Engineer: The target is a winged helix-turn-helix transcriptional regulator from Candidatus Heimdallarchaeota.

Target sequence: MSQKDKRKEEKHQPREEITLSDPCTVAIIFHEKKGLILRLLIEKEMTIIELKHATGMNPGTIKRHLDDLLKCDLIRISKEKLSEYSIVMKYYRAVAKKFNFDITWSGK

Starting minibinder: NRLMSKAFRIGRKIAKLLQKLIASQSGKYSVELFQEPDGSARIDVKRADGSVVLVITMRIREADDQ

In silico complex, binder last:
């Protein structure tokens, strides 16, 4: 029995592609900081600390942006780990590797 | 006389804004704008290797106000 088989646990993988037409997405794709965070999370799962390192934003601001992305179903919490200091480390990831946004506006 | 659609005019402004936002963040992405035959605007956001990470398709529906 191979030890590699015992360590083979799959993480949740993002879908290859999704299409969204939810109006919620407009606030995200045209917001400088939220759009940046989404693009980073398309590439890999990240914690708030890693996002702070990548963006230079303070953690509180990052948390607010992540909450908005979660509300729009653009990202998910991909895993959670407890640190040795009893802090839950949440990893975030985009729900897909490619996003198609289909936006229709009423013009008057 | 061929006029750009309203959707394409709006899409062009948005693509320019996205390009500026993306360029300020490392220049790792590029933005390309297309006008579709139905007058809608399509914006592709591409990685440096040419793969597309985001596609934004915008269209304007006429209002049904009577």

Analyst: Every structure here is computed rather than measured, as is every judgment that a change strengthens, weakens or preserves binding.

Engineer: Does the binder mutation Arg61→Ala disrupt association with the target?

Analyst: No, association is predicted to improve, and this becomes the baseline. On the binder's third strand, Arg61 packs against target Thr104 and makes backbone hydrogen bonds to Trp105 and Gly107. Alanine keeps only the Trp105 bond, while binder Ile56 gains contact with target Phe30. These contacts don't clearly explain the gain.

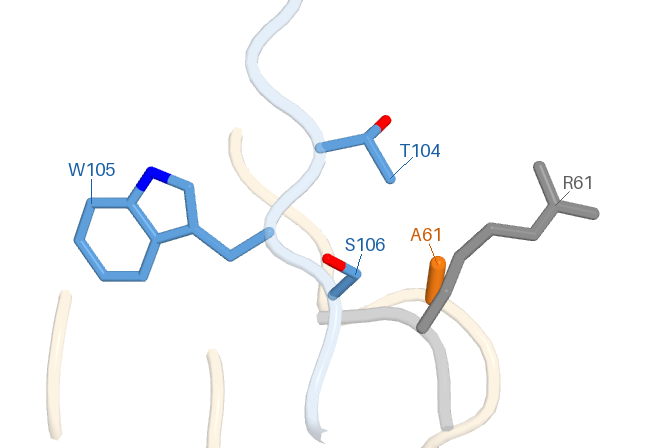
Arg61→Ala beside target Thr104, Trp105 and Ser106, with the old side chain gray, the new one orange and target residues blue. In every panel, a dashed line is a polar contact in that particular model; only those that persist from model to model count as bonds in the text.

Engineer: Classify Ile10→Tyr + Arg47→Gln: enhancing, neutral or detrimental to affinity?

Analyst: Strongly detrimental, by prediction, with no reliable bound structure. In the baseline, Ile10 on the binder's first helix has no consistent target contact, while Arg47 on its second strand forms a salt bridge with target Glu43. Glutamine cannot supply that charge, and tyrosine may crowd the helix, but their effects can't be separated.

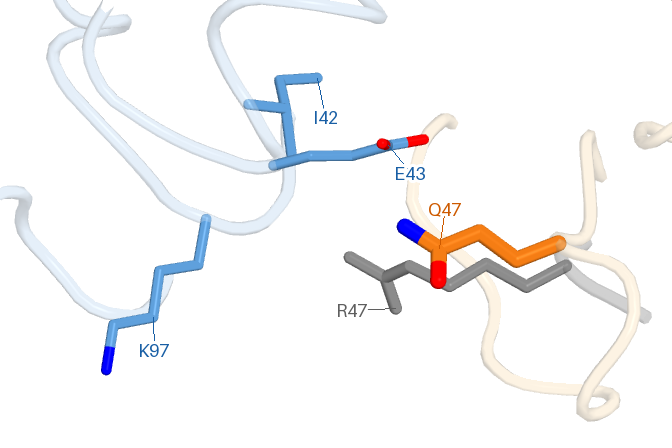
Arg47→Gln near target Ile42, Glu43 and Lys97.

Engineer: Tell me what Arg59→Asn + Ala61→Leu does to affinity.

Analyst: It leaves predicted affinity about the same, so the baseline stays. Asn59 keeps arginine's backbone bonds to target Ile103 and Trp105 but loses its packing against Thr104. Leu61 picks up Thr104 and adds a backbone bond to Gly107. This stretch pairs with the target's strand through the main chain, which may explain its tolerance.

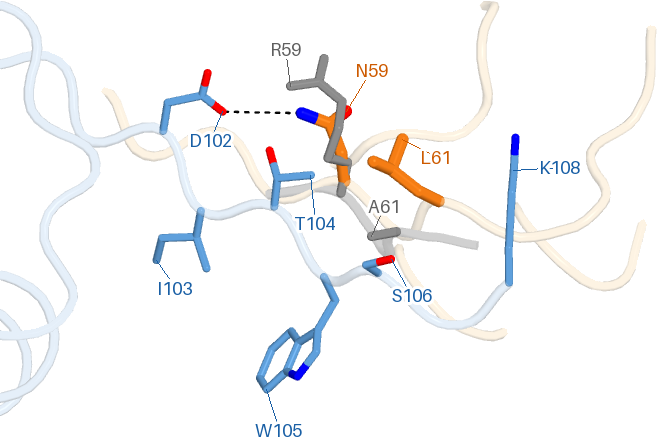
Arg59→Asn + Ala61→Leu alongside target Asp102 through Ser106 and Lys108.

Engineer: What's your verdict on Leu54→Ala: a help, a hindrance or neither?

Analyst: A major predicted hindrance, and the binder can no longer be placed with confidence. Leu54, on the third strand, rests against target Arg39 and Phe99, where a helix meets the paired strand. A lone methyl group probably leaves that space unfilled.

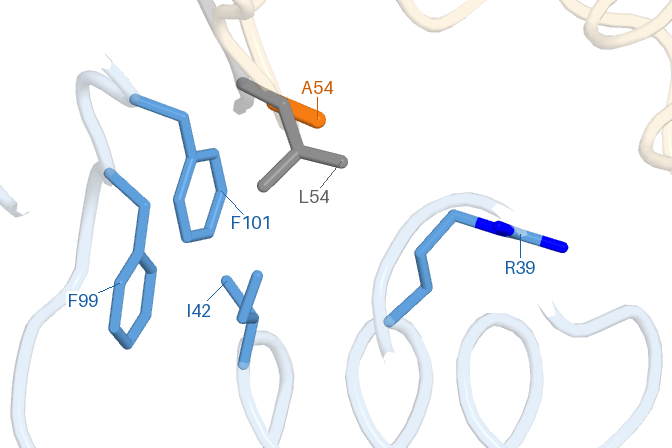
Leu54→Ala, overlaid on the baseline pose, with target Arg39, Ile42, Phe99 and Phe101.

Engineer: Does Tyr29→Phe make the binder less effective?

Analyst: Yes, less effective in the prediction. Tyr29, on the first strand, packs against target Arg39 and hydrogen-bonds to Glu43. Phenylalanine retains the packing but lacks the hydroxyl, so the missing hydrogen bond is the likely cost.

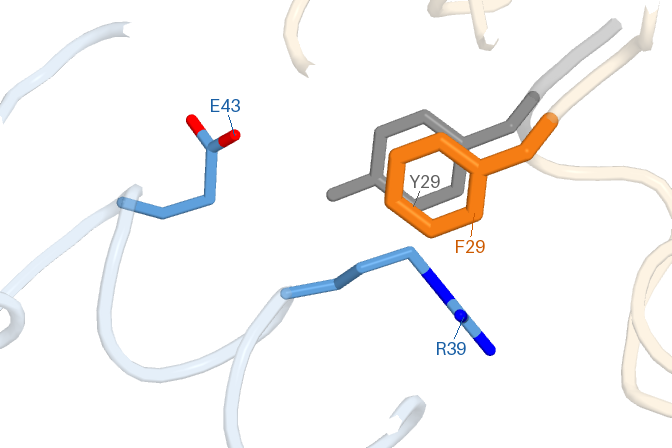
Tyr29→Phe beside target Arg39 and Glu43.

Engineer: What's the effect of Leu54→Gln + Thr57→Phe on binding?

Analyst: Negative, and heavily so: the prediction yields no dependable complex. Glutamine puts a polar amide where leucine packs against target Arg39 and Phe99. Thr57, further along the strand, bonds through its backbone to target Phe101 and Ile103, and a bulky ring might disturb that pairing. Either mutation could be responsible.

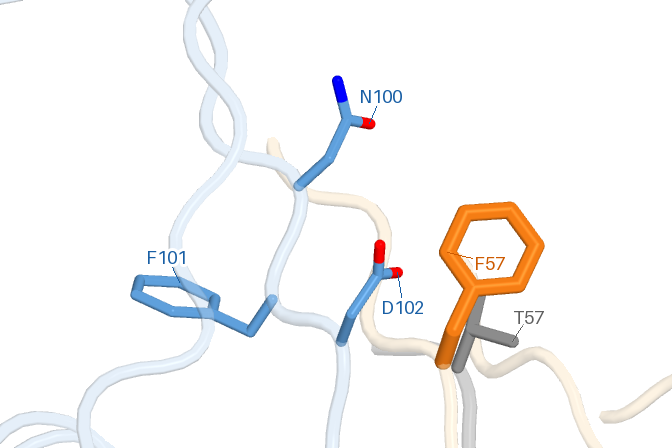
Thr57→Phe, overlaid on the baseline pose, with target Asn100, Phe101 and Asp102.

Engineer: Does Leu54→Phe disrupt association?

Analyst: No, predicted association is essentially unaffected, and the baseline keeps leucine. The ring retains target Arg39 and Phe99 and also reaches Leu38, Ile42 and Phe101, while binder Ile56 loses target Phe30. The site evidently has room for an aromatic, though touching more residues brings no net gain here.

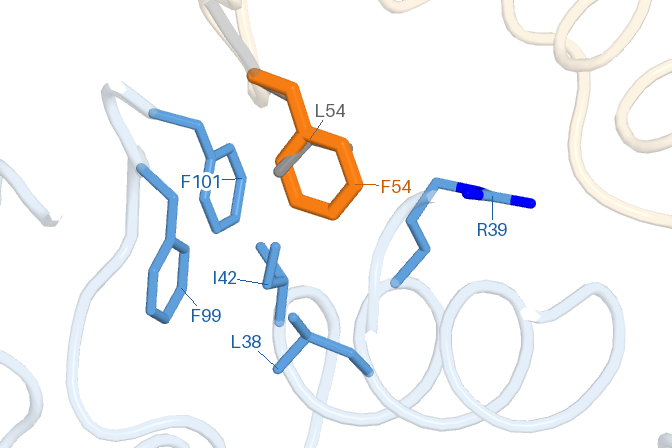
Leu54→Phe among target Leu38, Arg39, Ile42, Phe99 and Phe101.

Engineer: How would you classify Leu18→Val + Gln25→Val?

Analyst: Severely detrimental to predicted affinity, with no trustworthy bound arrangement. Both sit on the first helix, Leu18 against target Phe30 and Gln25 against target Leu36. Valine is shorter than either, and its branching near the backbone suits helices poorly. Reach or helix stability may suffer at either position.

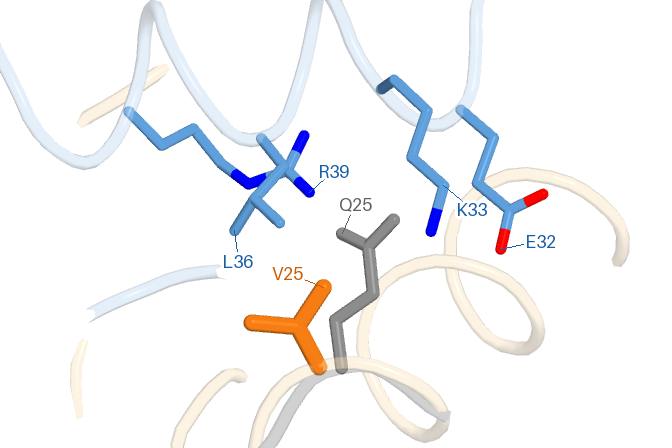
Gln25→Val, overlaid on the baseline pose, with target Glu32, Lys33, Leu36 and Arg39.

Engineer: What does Ile22→Tyr + Arg47→Leu do to affinity?

Analyst: It lowers predicted affinity. Ile22, on the first helix, only grazes target Arg39, whereas tyrosine packs against it and forms a hydrogen bond. But Leu47 gives up the salt bridge and hardly reaches target Glu43, and binder Ile56 loses target Phe30. The lost charge pair may outweigh the new bond, though neither mutation is tested alone.

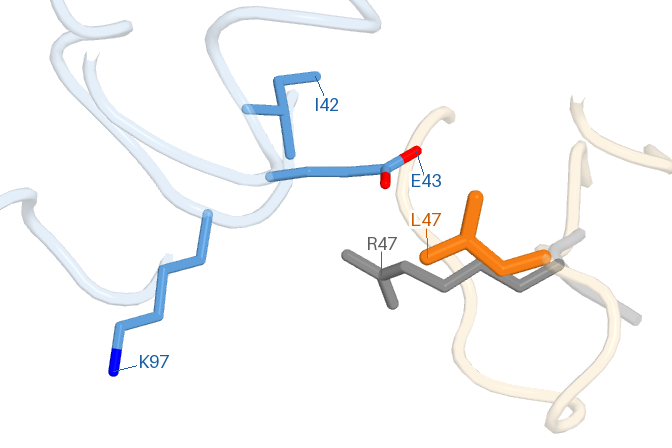
Arg47→Leu near target Ile42, Glu43 and Lys97.

Engineer: Is Gln25→Phe + Leu54→Phe a help, a hindrance or neither?

Analyst: A hindrance, as modelled. Phe54 makes the same broad contacts as before, Phe25 still lies against target Leu36, and binder Arg59 gains a salt bridge with target Asp102. Since Phe54 alone is neutral, suspicion falls on Phe25. That position may prefer a flexible polar side chain, although the contacts show no obvious defect.

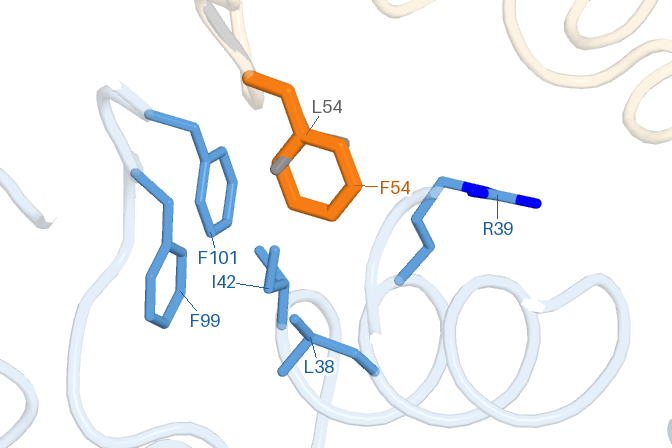
Leu54→Phe in the double mutant, with target Leu38, Arg39, Ile42, Phe99 and Phe101.

Engineer: Does Ile22→Ala render the binder less effective?

Analyst: Yes, it is expected to bind less well. Isoleucine's light touch on target Arg39 disappears, and binder Ile56 loses target Phe30. Even a marginal contact may matter, or the larger side chain may help position the binder's helix against its own sheet.

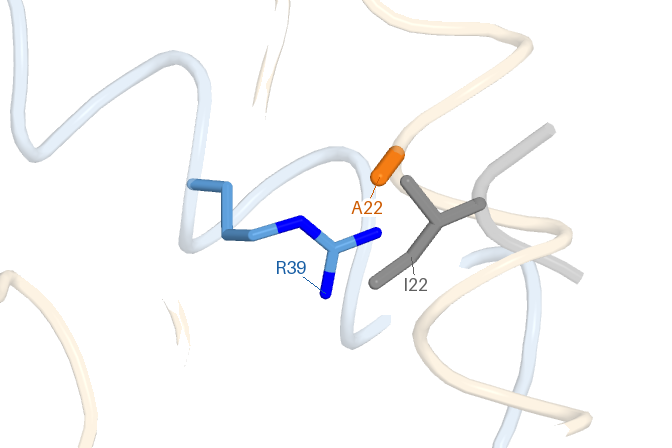
Ile22→Ala next to target Arg39.

Engineer: How does Val53→Ile affect binding?

Analyst: Positively. The predicted gain is large, and this becomes the baseline. Val53, on the third strand, contributes a backbone bond to target Phe99. Isoleucine keeps it and also packs against target Arg39 and Ile42. Elsewhere, binder Leu21 gains target Phe30, and binder Ile22 settles against Arg39. One extra carbon apparently fills a gap while preserving the branched shape that strands favor.

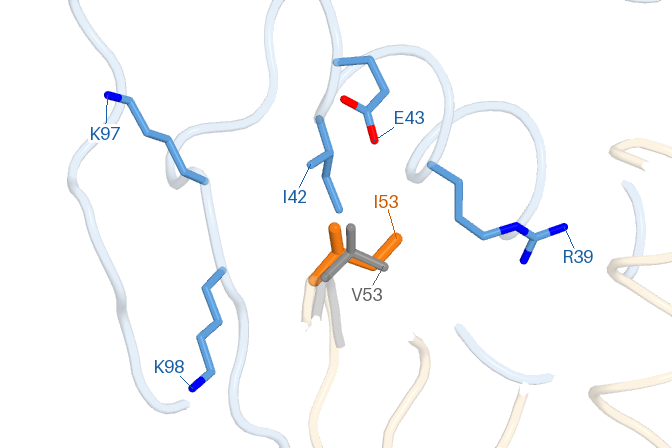
Val53→Ile with target Arg39, Ile42, Glu43, Lys97 and Lys98.

Engineer: Does Ile14→Leu + Arg47→His disrupt association?

Analyst: Yes, predicted association weakens. Ile14, on the first helix, touches target Phe30 and Trp105, and leucine here keeps only Phe30. Histidine, shorter than arginine and mostly uncharged, scarcely meets target Glu43, and binder Ile53 loses target Arg39. New salt bridges from binder Lys28 to Glu43 and binder Arg59 to target Asp102 don't rescue it. Every Arg47 replacement so far fares worse, though always alongside another mutation.

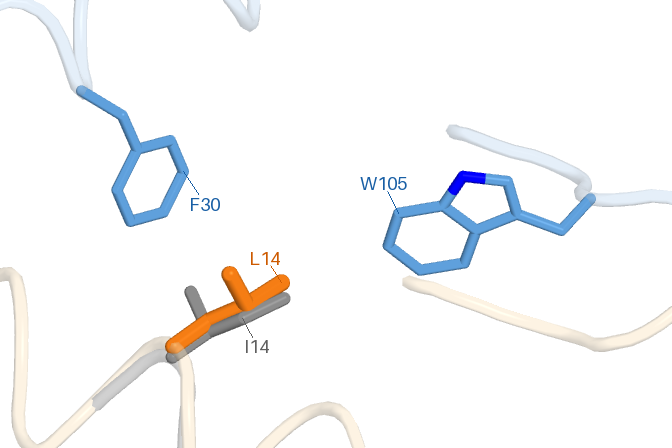
Ile14→Leu beside target Phe30 and Trp105.

Engineer: Classify Tyr29→Phe + Ala61→Pro for me.

Analyst: Highly detrimental in the prediction. Phe29 still packs against target Arg39 but loses tyrosine's hydrogen bonds to Glu43 and the Arg39 backbone. Pro61 touches target Thr104 and Trp105 but, lacking an amide hydrogen, loses the backbone bond to Trp105. Binder Leu21 also leaves target Phe30. Phe29 alone costs less on the earlier baseline, which suggests proline adds to the damage.

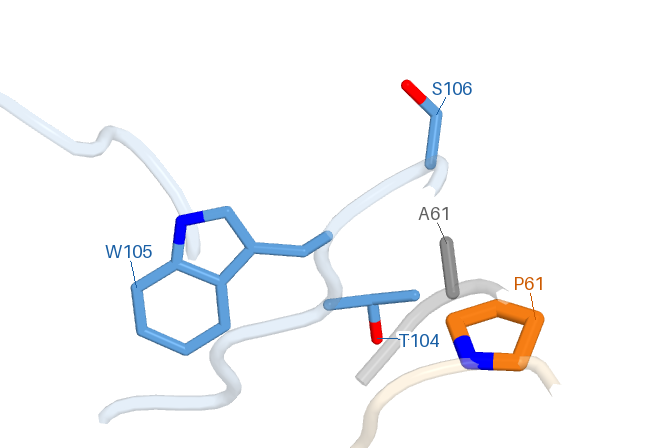
Ala61→Pro beside target Thr104, Trp105 and Ser106.

Engineer: Tell me what Leu18→Met + Gln25→Phe does to affinity.

Analyst: It sharply lowers predicted affinity. Met18 loses leucine's packing against target Phe30 and only brushes Ile29, and binder Leu21 loses Phe30 too. Phe25 touches target Leu36 and Leu40 but cannot make the hydrogen bond to Arg39 that Gln25 has in this baseline. Both losses plausibly loosen the helix's hold.

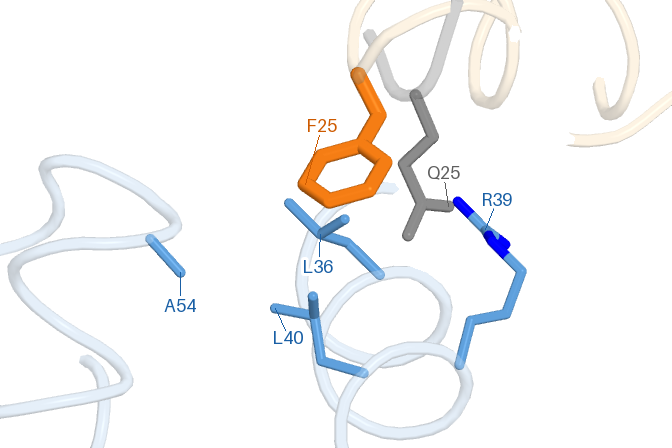
Gln25→Phe with target Leu36, Arg39, Leu40 and Ala54.

Engineer: Could you give me your verdict on Ile14→Leu + Leu54→Tyr?

Analyst: A help to predicted binding, so it becomes the baseline. Leu14 this time keeps both of isoleucine's partners, target Phe30 and Trp105. Leu54 touches just target Phe99 in the preceding baseline, whereas tyrosine trades that for Ile29, Leu38, Ile42 and Phe101. Fuller packing is a plausible reason, but phenylalanine also spreads widely without a gain, and leucine may suit the helix better than isoleucine. Neither mutation can take sole credit.

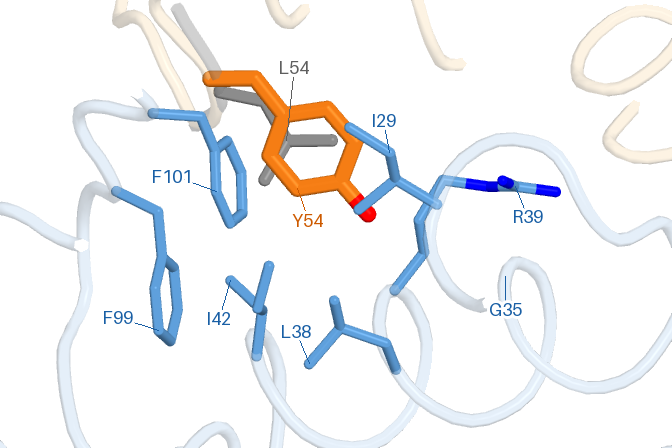
Leu54→Tyr among target Ile29, Gly35, Leu38, Arg39, Ile42, Phe99 and Phe101.

Engineer: Which design comes out best overall?

Analyst: That one, carrying Ile14→Leu + Val53→Ile + Leu54→Tyr + Arg61→Ala. It is predicted to bind far better than the starting design, with a confidently modelled interface.

Its sequence: NRLMSKAFRIGRKLAKLLQKLIASQSGKYSVELFQEPDGSARIDVKRADGSVIYVITMRIAEADDQ

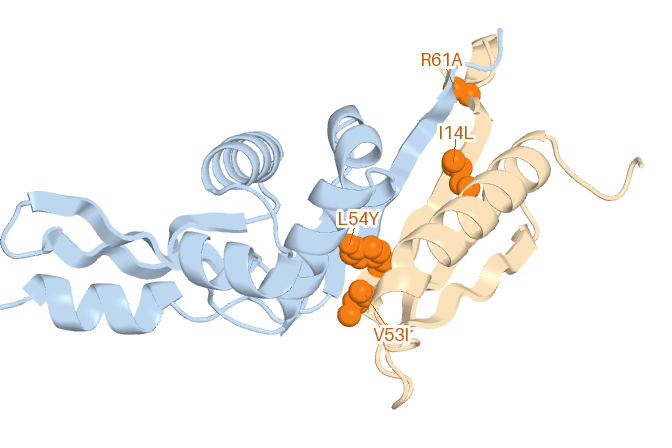
The whole final complex, with the target pale blue, the binder pale orange and side chains that differ from the start as orange spheres.

Engineer: So what does this target want from a binder?

Analyst: The predictions favor a strand, binder positions 53 to 61, that pairs through its backbone with target Phe99 to Gly107. Side chains at 59 and 61 have some freedom, with alanine preferred to arginine at 61. Isoleucine suits 53, against target Arg39 and Ile42, and 54 needs a large hydrophobic or aromatic side chain between the target's helix and strand.

On the binder's helix, they favor leucines at 14, 18 and 21 covering target Phe30, with 14 also reaching Trp105, and isoleucine at 22 against Arg39. The preferred polar partners are binder Gln25 for target Arg39, and the Tyr29 hydroxyl and probably the Arg47 charge for target Glu43.

They argue against alanine at 22 or 54 and phenylalanine at 29 and, on evidence from paired mutations, against proline at 61 or replacing Leu18, Gln25 or Arg47. Extra contacts elsewhere don't reliably make up for those losses.